Student: The target is the stage V sporulation T C-terminal domain-containing protein from Lachnospiraceae.

Its sequence is: MSRTEIVKCCGEDGRLLIPKYMRDALHFGDSEPLCLRLDKGCLVLEKYRTMENLESVCSSYLQAFRKVCRCPIVICSTEYVITSRGISVSSSQLLSEKLREHIREGAAYTLSEAEHISLFKDSGHRVDCIFPVMEEKRPVGAVLLLRCHSVQPSEQLCAGFLAEILSEQLKNQ

The starting minibinder is: GDMAPVRAQPRLALDPDSPSDEPDLEVDLRPVTAALRDLDTVTIELRLDFPDGRTVTARGPFPVEDGRPVGVSRATLTESN

Structure prediction before any mutation:
């Protein structure tokens, strides 16, 4: 069902104002940047995409990871899976709320045996480790180890290293 | 004209004299002024694409004064499958 909202006024010297109903429906907020582009006389505002542009690189990194480590591994944006190895998961399903909250905190996290964070809201895939990928100080995604067996410290170190390498690539653009 | 995509950091439009639990989101459009300078109007489209191909859009025309969109527009929020 479509809805019409009034409005926008450029109320402050070249600023666009987006009312709450619209910004909620578009998932726009003050925690993530937007991309402004001109397309055939139309000024388009959309979420800035960071991890999605690295899918090929991420896939290659996970292929290498799986040659030396058996843990199922996922690389994701702040909202969706980008690529995975050792397990088949949807790239179109929104990550669970708890997982998204941890990624946005921007710190590496290893879950205890008592903790349960699912990859997706209705999924039994349990996350064991979260290694955020950072664009400077902003989390833009994560490398995740999934709990299918006891995750070894060497696997955690390798996954953490992948997150650091991806973060370095963002500095180079 | 052609322009490179611009990254903009939105912020909530907070007014301490008139607090609201529903503040607007402000986006600074000044970086696109030069690209819009010769236009009389511009259509602004707010867009969300989902990985499964669905989109949510809101579009509206704005008069342009010296490269700055001004005024107000009625935008219809629509979702495609």
């Amino acid at each position: 069902m479509s809805r019409t909202e009034i409005v926008k006024c450029c109320g402050e010297d070249g600023r666009l104002l987006i009312p709450k109903y619209m910004r909620d429906a578009l998932h726009f907020g003050d925690s993530e940047p937007l991309c402004l582009r001109l397309d055939k006389g139309c000024l388009v505002l959309e979420k800035y995409r960071t991890m999605e542009n690295l899918e090929s690189v991420c896939s290659s990194y996970l292929q290498a990871f799986r040659k030396v480590c058996r843990c199922p591994i996922v690389i994701c944006s702040t909202e969706y899976v980008i690529t995975s190895r050792g397990i088949s998961v949807s790239s179109s399903q929104l990550l669970s709320e708890k997982l998204r909250e941890h990624i946005r905190e921007g710190a590496a996290y290893t879950l205890s045996e008592a903790e349960h964070i699912s990859l997706f809201k209705d999924s039994g895939h349990r996350v064991d480790c979260i290694f955020p990928v950072m664009e400077e100080k902003r989390p833009v995604g994560a490398v995740l180890l999934l709990r299918c067996h006891s995750v070894q410290p060497s696997e955690q170190l390798c996954a953490g290293f992948l997150a650091e390498i991806l973060s370095e690539q963002l500095k180079n653009q | 004209g052609d322009m490179a995509p611009v990254r903009a950091q939105p912020r909530l439009a907070l007014d301490p004299d008139s607090p609201s639990d529903e503040p607007d989101l402000e986006v600074d459009l000044r970086p696109v002024t030069a690209a819009l300078r010769d236009l009389d109007t511009v259509t602004i489209e707010l867009r969300l694409d989902f990985p499964d191909g669905r989109t949510v859009t809101a579009r509206g025309p704005f008069p342009v004064e010296d490269g700055r969109p001004v005024g107000v527009s009625r935008a219809t929020l629509t979702e495609s499958n």

Tutor: Every structure and binding outcome here is predicted from a model of the interface, not measured.

Student: What does E26I do to the binder?

Tutor: It leaves predicted stability about the same. Glutamate rests against target L17, and isoleucine touches both L17 and neighboring R15. The added contact brings no clear advantage, so the starting design stays.

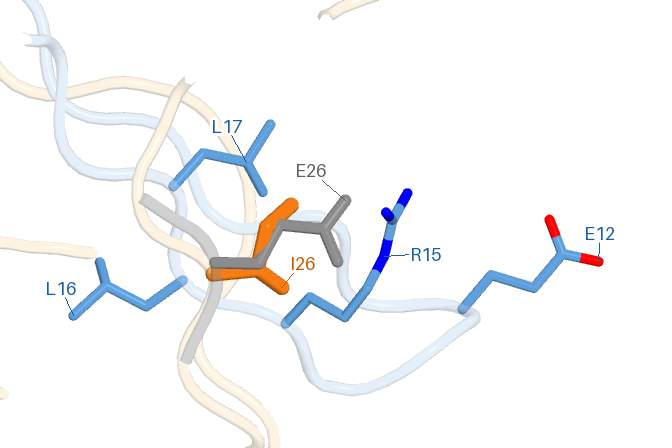
E26I is shown near target R15 and L17, with the old side chain gray, the new one orange and target residues blue. Only one of the repeated predictions is pictured each time, with dashes for its possible hydrogen bonds; only those that persist from model to model count as bonds in the text.

Student: What about V72A?

Tutor: The calculation has no preference. Alanine still reaches target K8, as valine does, which suggests that this contact needs little bulk.

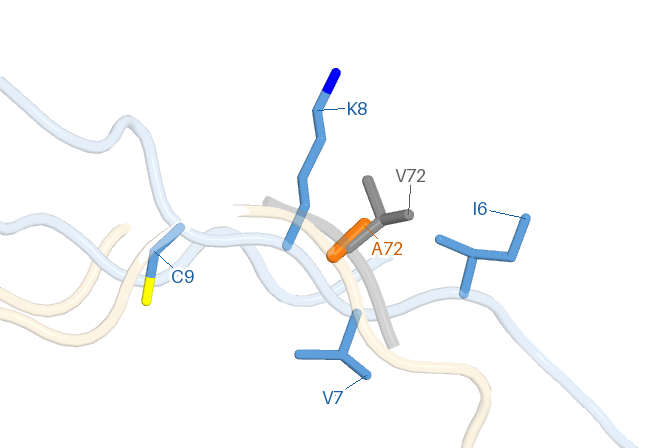
V72A is shown beside target I6, V7, K8 and C9.

Student: And V72E, at the same position?

Tutor: Again, no real change is predicted. Glutamate lies against target I6 and K8, while binder R74 loses its contact with I6. Despite the opposite charges, no salt bridge to K8 appears. The binder keeps V72.

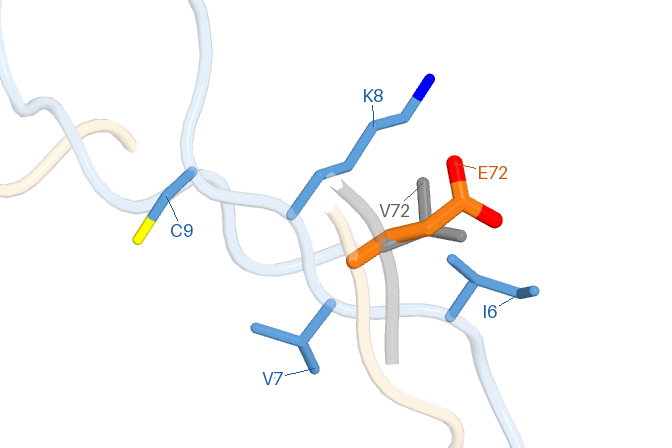
V72E is shown with target I6 through C9.

Student: How does L48N fare?

Tutor: It is predicted to stabilize the complex. In the binder's third strand, leucine touches target L26 and H27. Asparagine gives up H27 but stays against L26 and hydrogen-bonds to its backbone. Nearby, the backbone of binder P51 gains a hydrogen bond to target S92. The amide may help by satisfying a backbone group that leucine cannot. This variant becomes the best design so far.

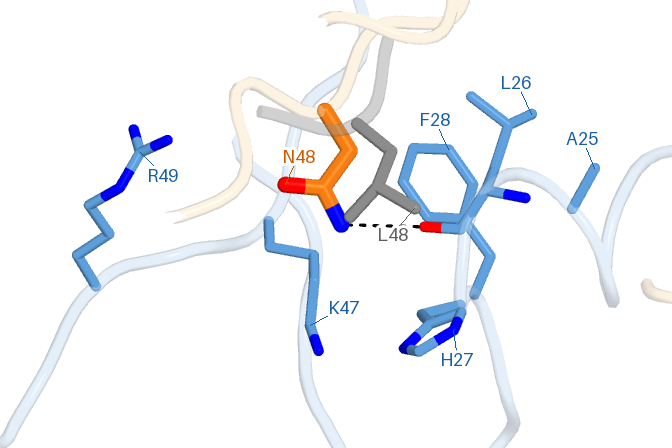
L48N is shown among target A25, L26, H27 and F28.

Student: What happens when R47H/D49E is added?

Tutor: The calculation disfavors the pair, so it is dropped. Binder position 47 keeps its backbone pairing with target L45, while position 49 trades an unfavorable closeness to target E46 for a backbone hydrogen bond to target R49. However, binder P51 loses its bond to target S92, and binder L77 loses contact with target Y21. Those losses may outweigh the gains, but neither substitution can be blamed alone.

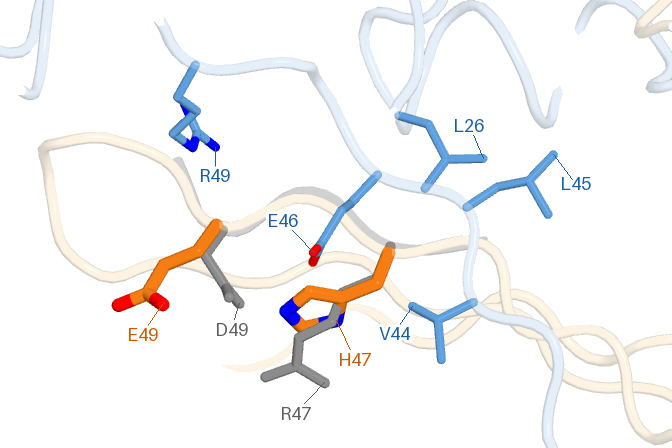
R47H/D49E is shown near target V44, L45, E46 and R49.

Student: And E45W/V70L?

Tutor: Predicted stability holds level, and neither is kept. Tryptophan preserves the third strand's backbone bonds to target L43 and L45 and adds contact with target C42 and V44. In a binder loop, leucine meets target G11 just as valine does.

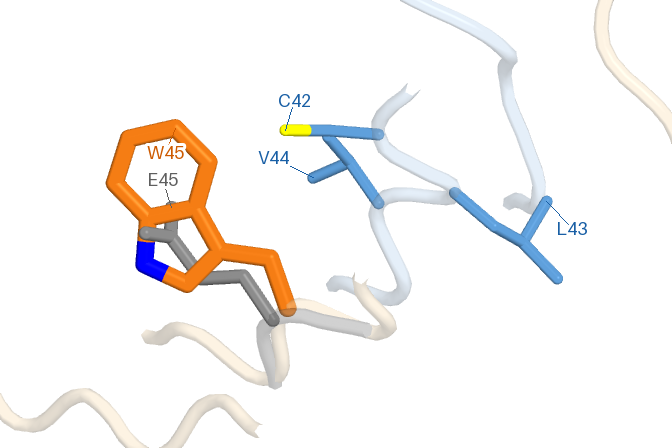
E45W is shown beside target C42, L43 and V44.

Student: What comes of A4G/V56I?

Tutor: This variant is favored by the calculation and becomes the best design so far, retaining L48N. Binder loop position 4 only grazes target L36 with either residue. In the fourth strand, valine touches target A25 and L26, whereas isoleucine touches only L26. These contacts do not explain the gain, and either substitution, or both, could be responsible.

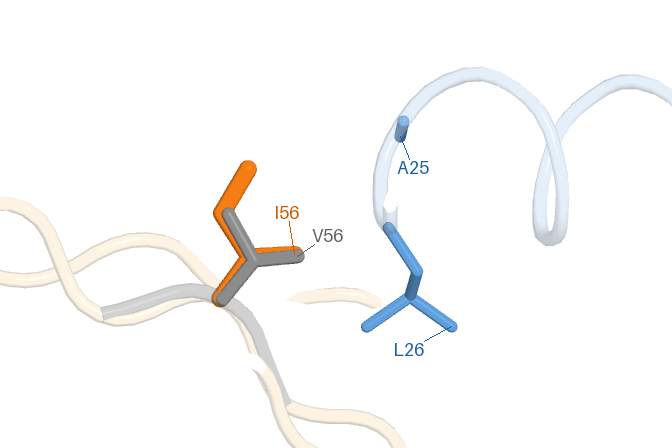
V56I is shown next to target A25 and L26.

Student: How about L77N?

Tutor: It is predicted to destabilize the complex, so leucine stays. From the binder's fifth strand, L77 lies against M22 and A25 on a target helix. Asparagine keeps the backbone pairing with target R3 and adds a backbone bond to target S2, but loses both helix contacts. That nonpolar patch probably suits leucine better than an amide.

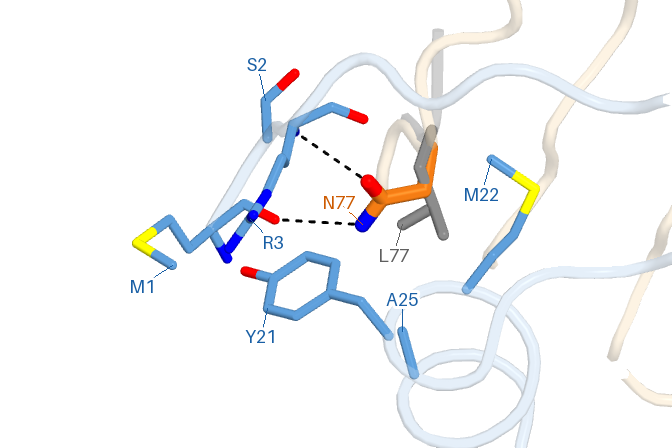
L77N is shown with target S2, R3, M22 and A25.

Student: What does V6I/V27A do?

Tutor: It makes little difference to the prediction and is not adopted. Both binder positions keep their backbone hydrogen bonds, 6 with target L36 and 27 with target L16. Alanine no longer reaches target L45, a contact that seems dispensable in this pair.

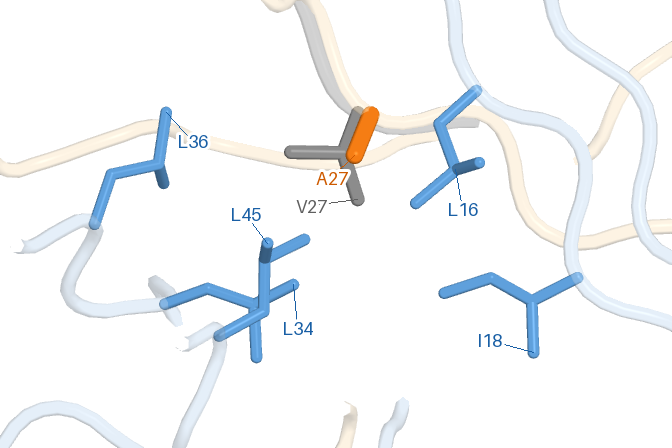
V27A is shown among target L16, I18, L34, L36 and L45.

Student: And R7E/F62Y?

Tutor: That pair is disfavored by the calculation and set aside. Reversing the charge in the binder's first strand swaps a salt bridge with target E135 for one with target R138. In the fourth strand, tyrosine adds a hydrogen bond to the backbone of target V7 but loses phenylalanine's contact with target K8. Binder P51 and R68 also lose hydrogen bonds to the target. The new polar contacts may not repay these losses, though the two substitutions' effects cannot be separated.

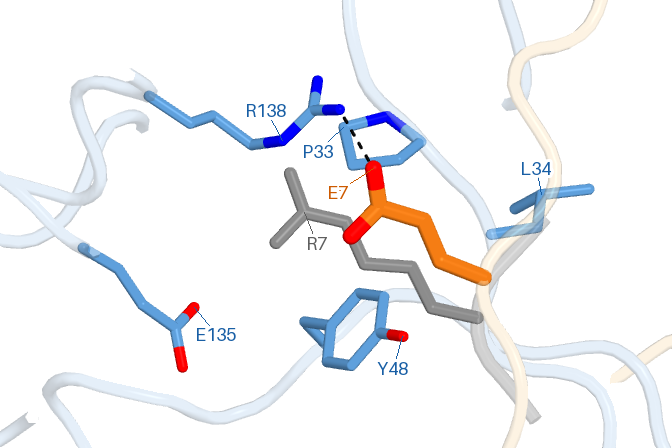
R7E is shown near target P33, Y48, E135 and R138.

Student: What is the result for E45L?

Tutor: The calculation treats it as neutral, and glutamate stays. Leucine adds contact with target V44 while keeping the backbone bonds to target L43 and L45. As with tryptophan, extra nonpolar contact here seems to offer little.

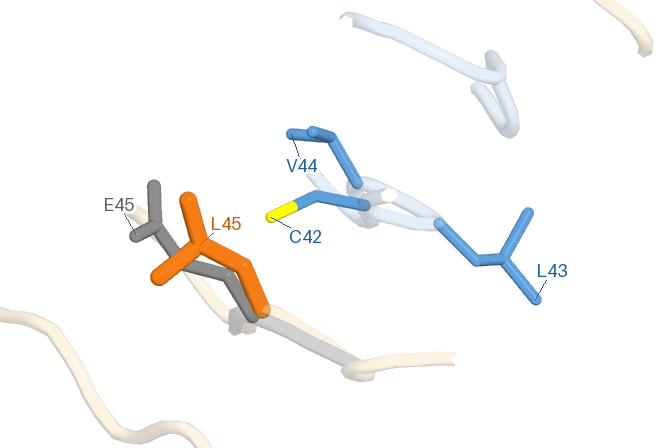
E45L is shown alongside target C42, L43 and V44.

Student: And L46S?

Tutor: The complex is predicted to be about as stable as before. This third-strand leucine touches target I18, L26 and L45, while serine touches target L26 and F28. Shrinking a side chain in such nonpolar surroundings often carries a cost, but new contacts, including binder V27 with target L34, may compensate. Leucine is retained.

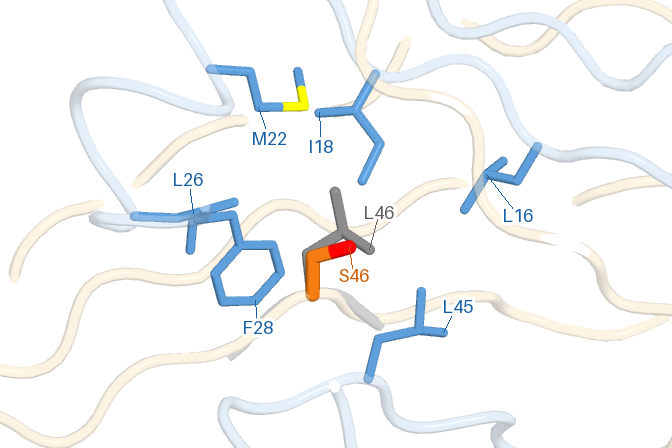
L46S is shown among target I18, L26, F28 and L45.

Student: How does T33S compare?

Tutor: It is neither favored nor disfavored, so it is not kept. Neither threonine nor serine makes lasting contact with the target from this spot on the binder's helix.

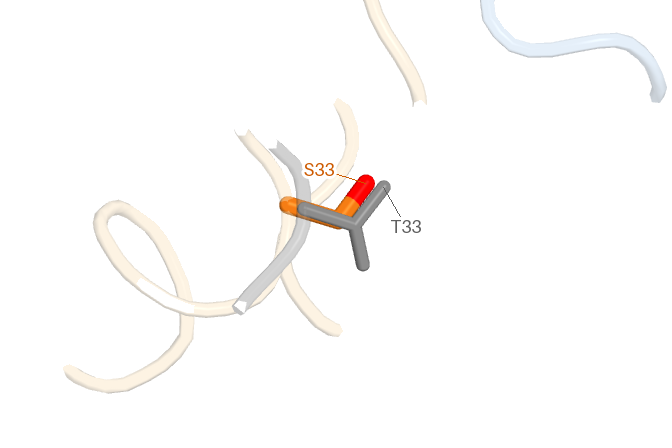
T33S is shown with no target residue close enough to draw.

Student: What about E22A/E45Q?

Tutor: The prediction is essentially unchanged, and the best design so far stands. Alanine in the binder loop still touches target K20, and glutamine keeps the backbone bonds to target L43 and L45. Neither negative charge appears essential.

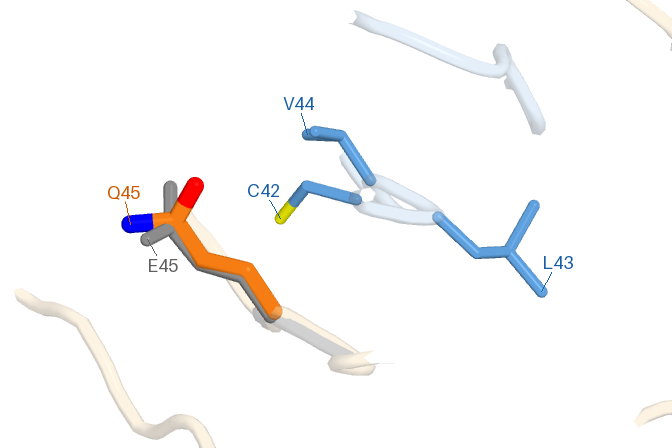
E45Q is shown with target C42, L43 and V44.

Student: What does G4D do?

Tutor: It comes out even in the calculation, so glycine remains. Aspartate, like glycine, only brushes target L36. A few loop contacts rearrange elsewhere, with no clear net effect.

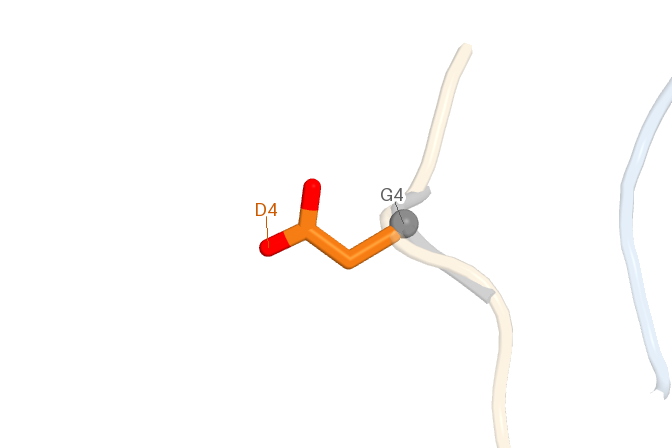
G4D is shown without target residues, none being near enough to draw.

Student: And V27D/L77D?

Tutor: This variant is predicted to destabilize the complex severely and is discarded. Binder position 27 loses its backbone pairing with target L16 and its contact with target L45. Position 77 loses its pairing with target R3 and its packing against target M22 and A25, and the binder shifts on the target. Burying charges against nonpolar surfaces is costly, which probably disrupts both strand pairings, although each aspartate's share is unknown.

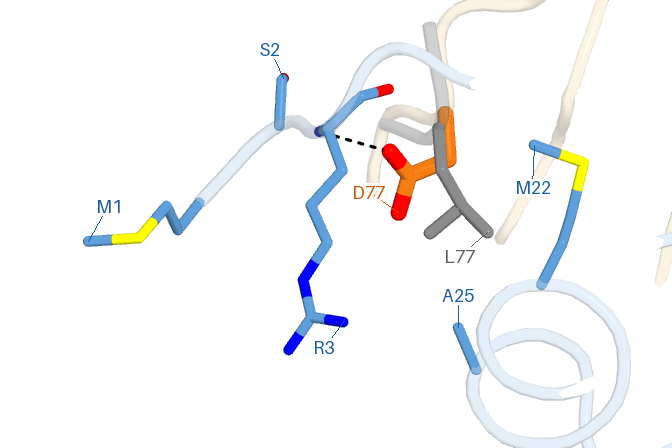
L77D is shown near target M1, R3, M22 and A25.

Student: How does E45I fare?

Tutor: No appreciable change in stability is predicted, and it is not adopted. Isoleucine adds contact with target C42 and V44 over the same backbone bonds. Every residue tried here preserves those bonds, suggesting that the backbone matters more than the side chain.

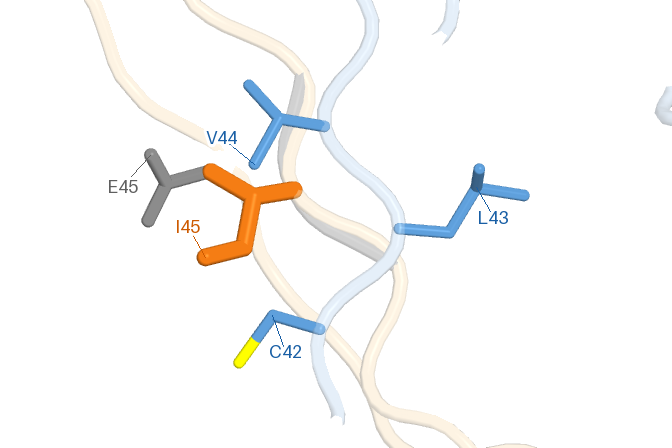
E45I is shown next to target C42, L43 and V44.

Student: And D2S?

Tutor: The calculation is indifferent to it, so aspartate stays. This loop position near the binder's N terminus has no persistent target contact with either residue.

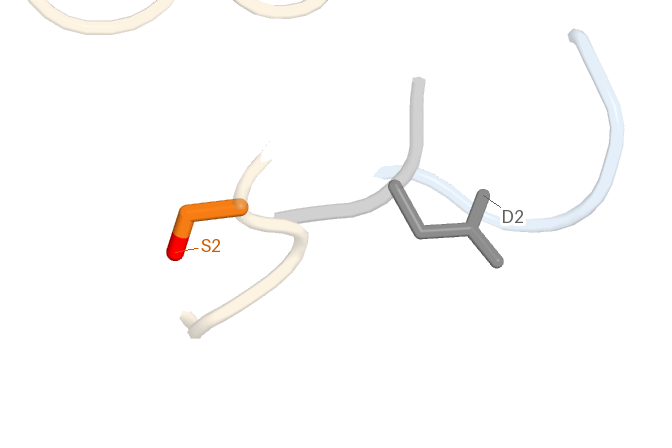
D2S is shown with the old binder laid onto the new pose and no target residue close enough to draw.

Student: Which design is best overall?

Tutor: The one carrying A4G/L48N/V56I. It is favored over the starting design, and its interface is predicted with confidence.

Its sequence is: GDMGPVRAQPRLALDPDSPSDEPDLEVDLRPVTAALRDLDTVTIELRNDFPDGRTITARGPFPVEDGRPVGVSRATLTESN

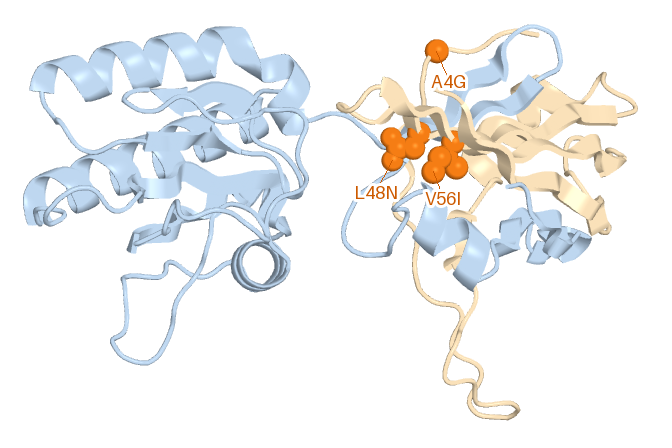
The whole final complex is shown with the target pale blue, the binder pale orange and the A4G/L48N/V56I substitutions as orange spheres.

Student: What does this target want from a binder?

Tutor: The predictions favor a binder that pairs its strands with the target's. Binder positions 6 and 8 pair with target L36 and L34, 25 and 27 with target I18 and L16, 43 to 47 with target L43 and L45, and 71 to 77 with the target's R3 to C9 strand.

For binder side chains, they favor asparagine at 48, bonding to the backbone of target L26, and a nonpolar residue such as leucine at 77, against the target helix. Glycine at 4 and isoleucine at 56 are favored together. Valine or alanine serves at 27, while 45 and 72 tolerate varied chemistry without gain.

They argue against a polar residue at 77, especially aspartates at both 27 and 77, and against the pairs R47H/D49E and R7E/F62Y.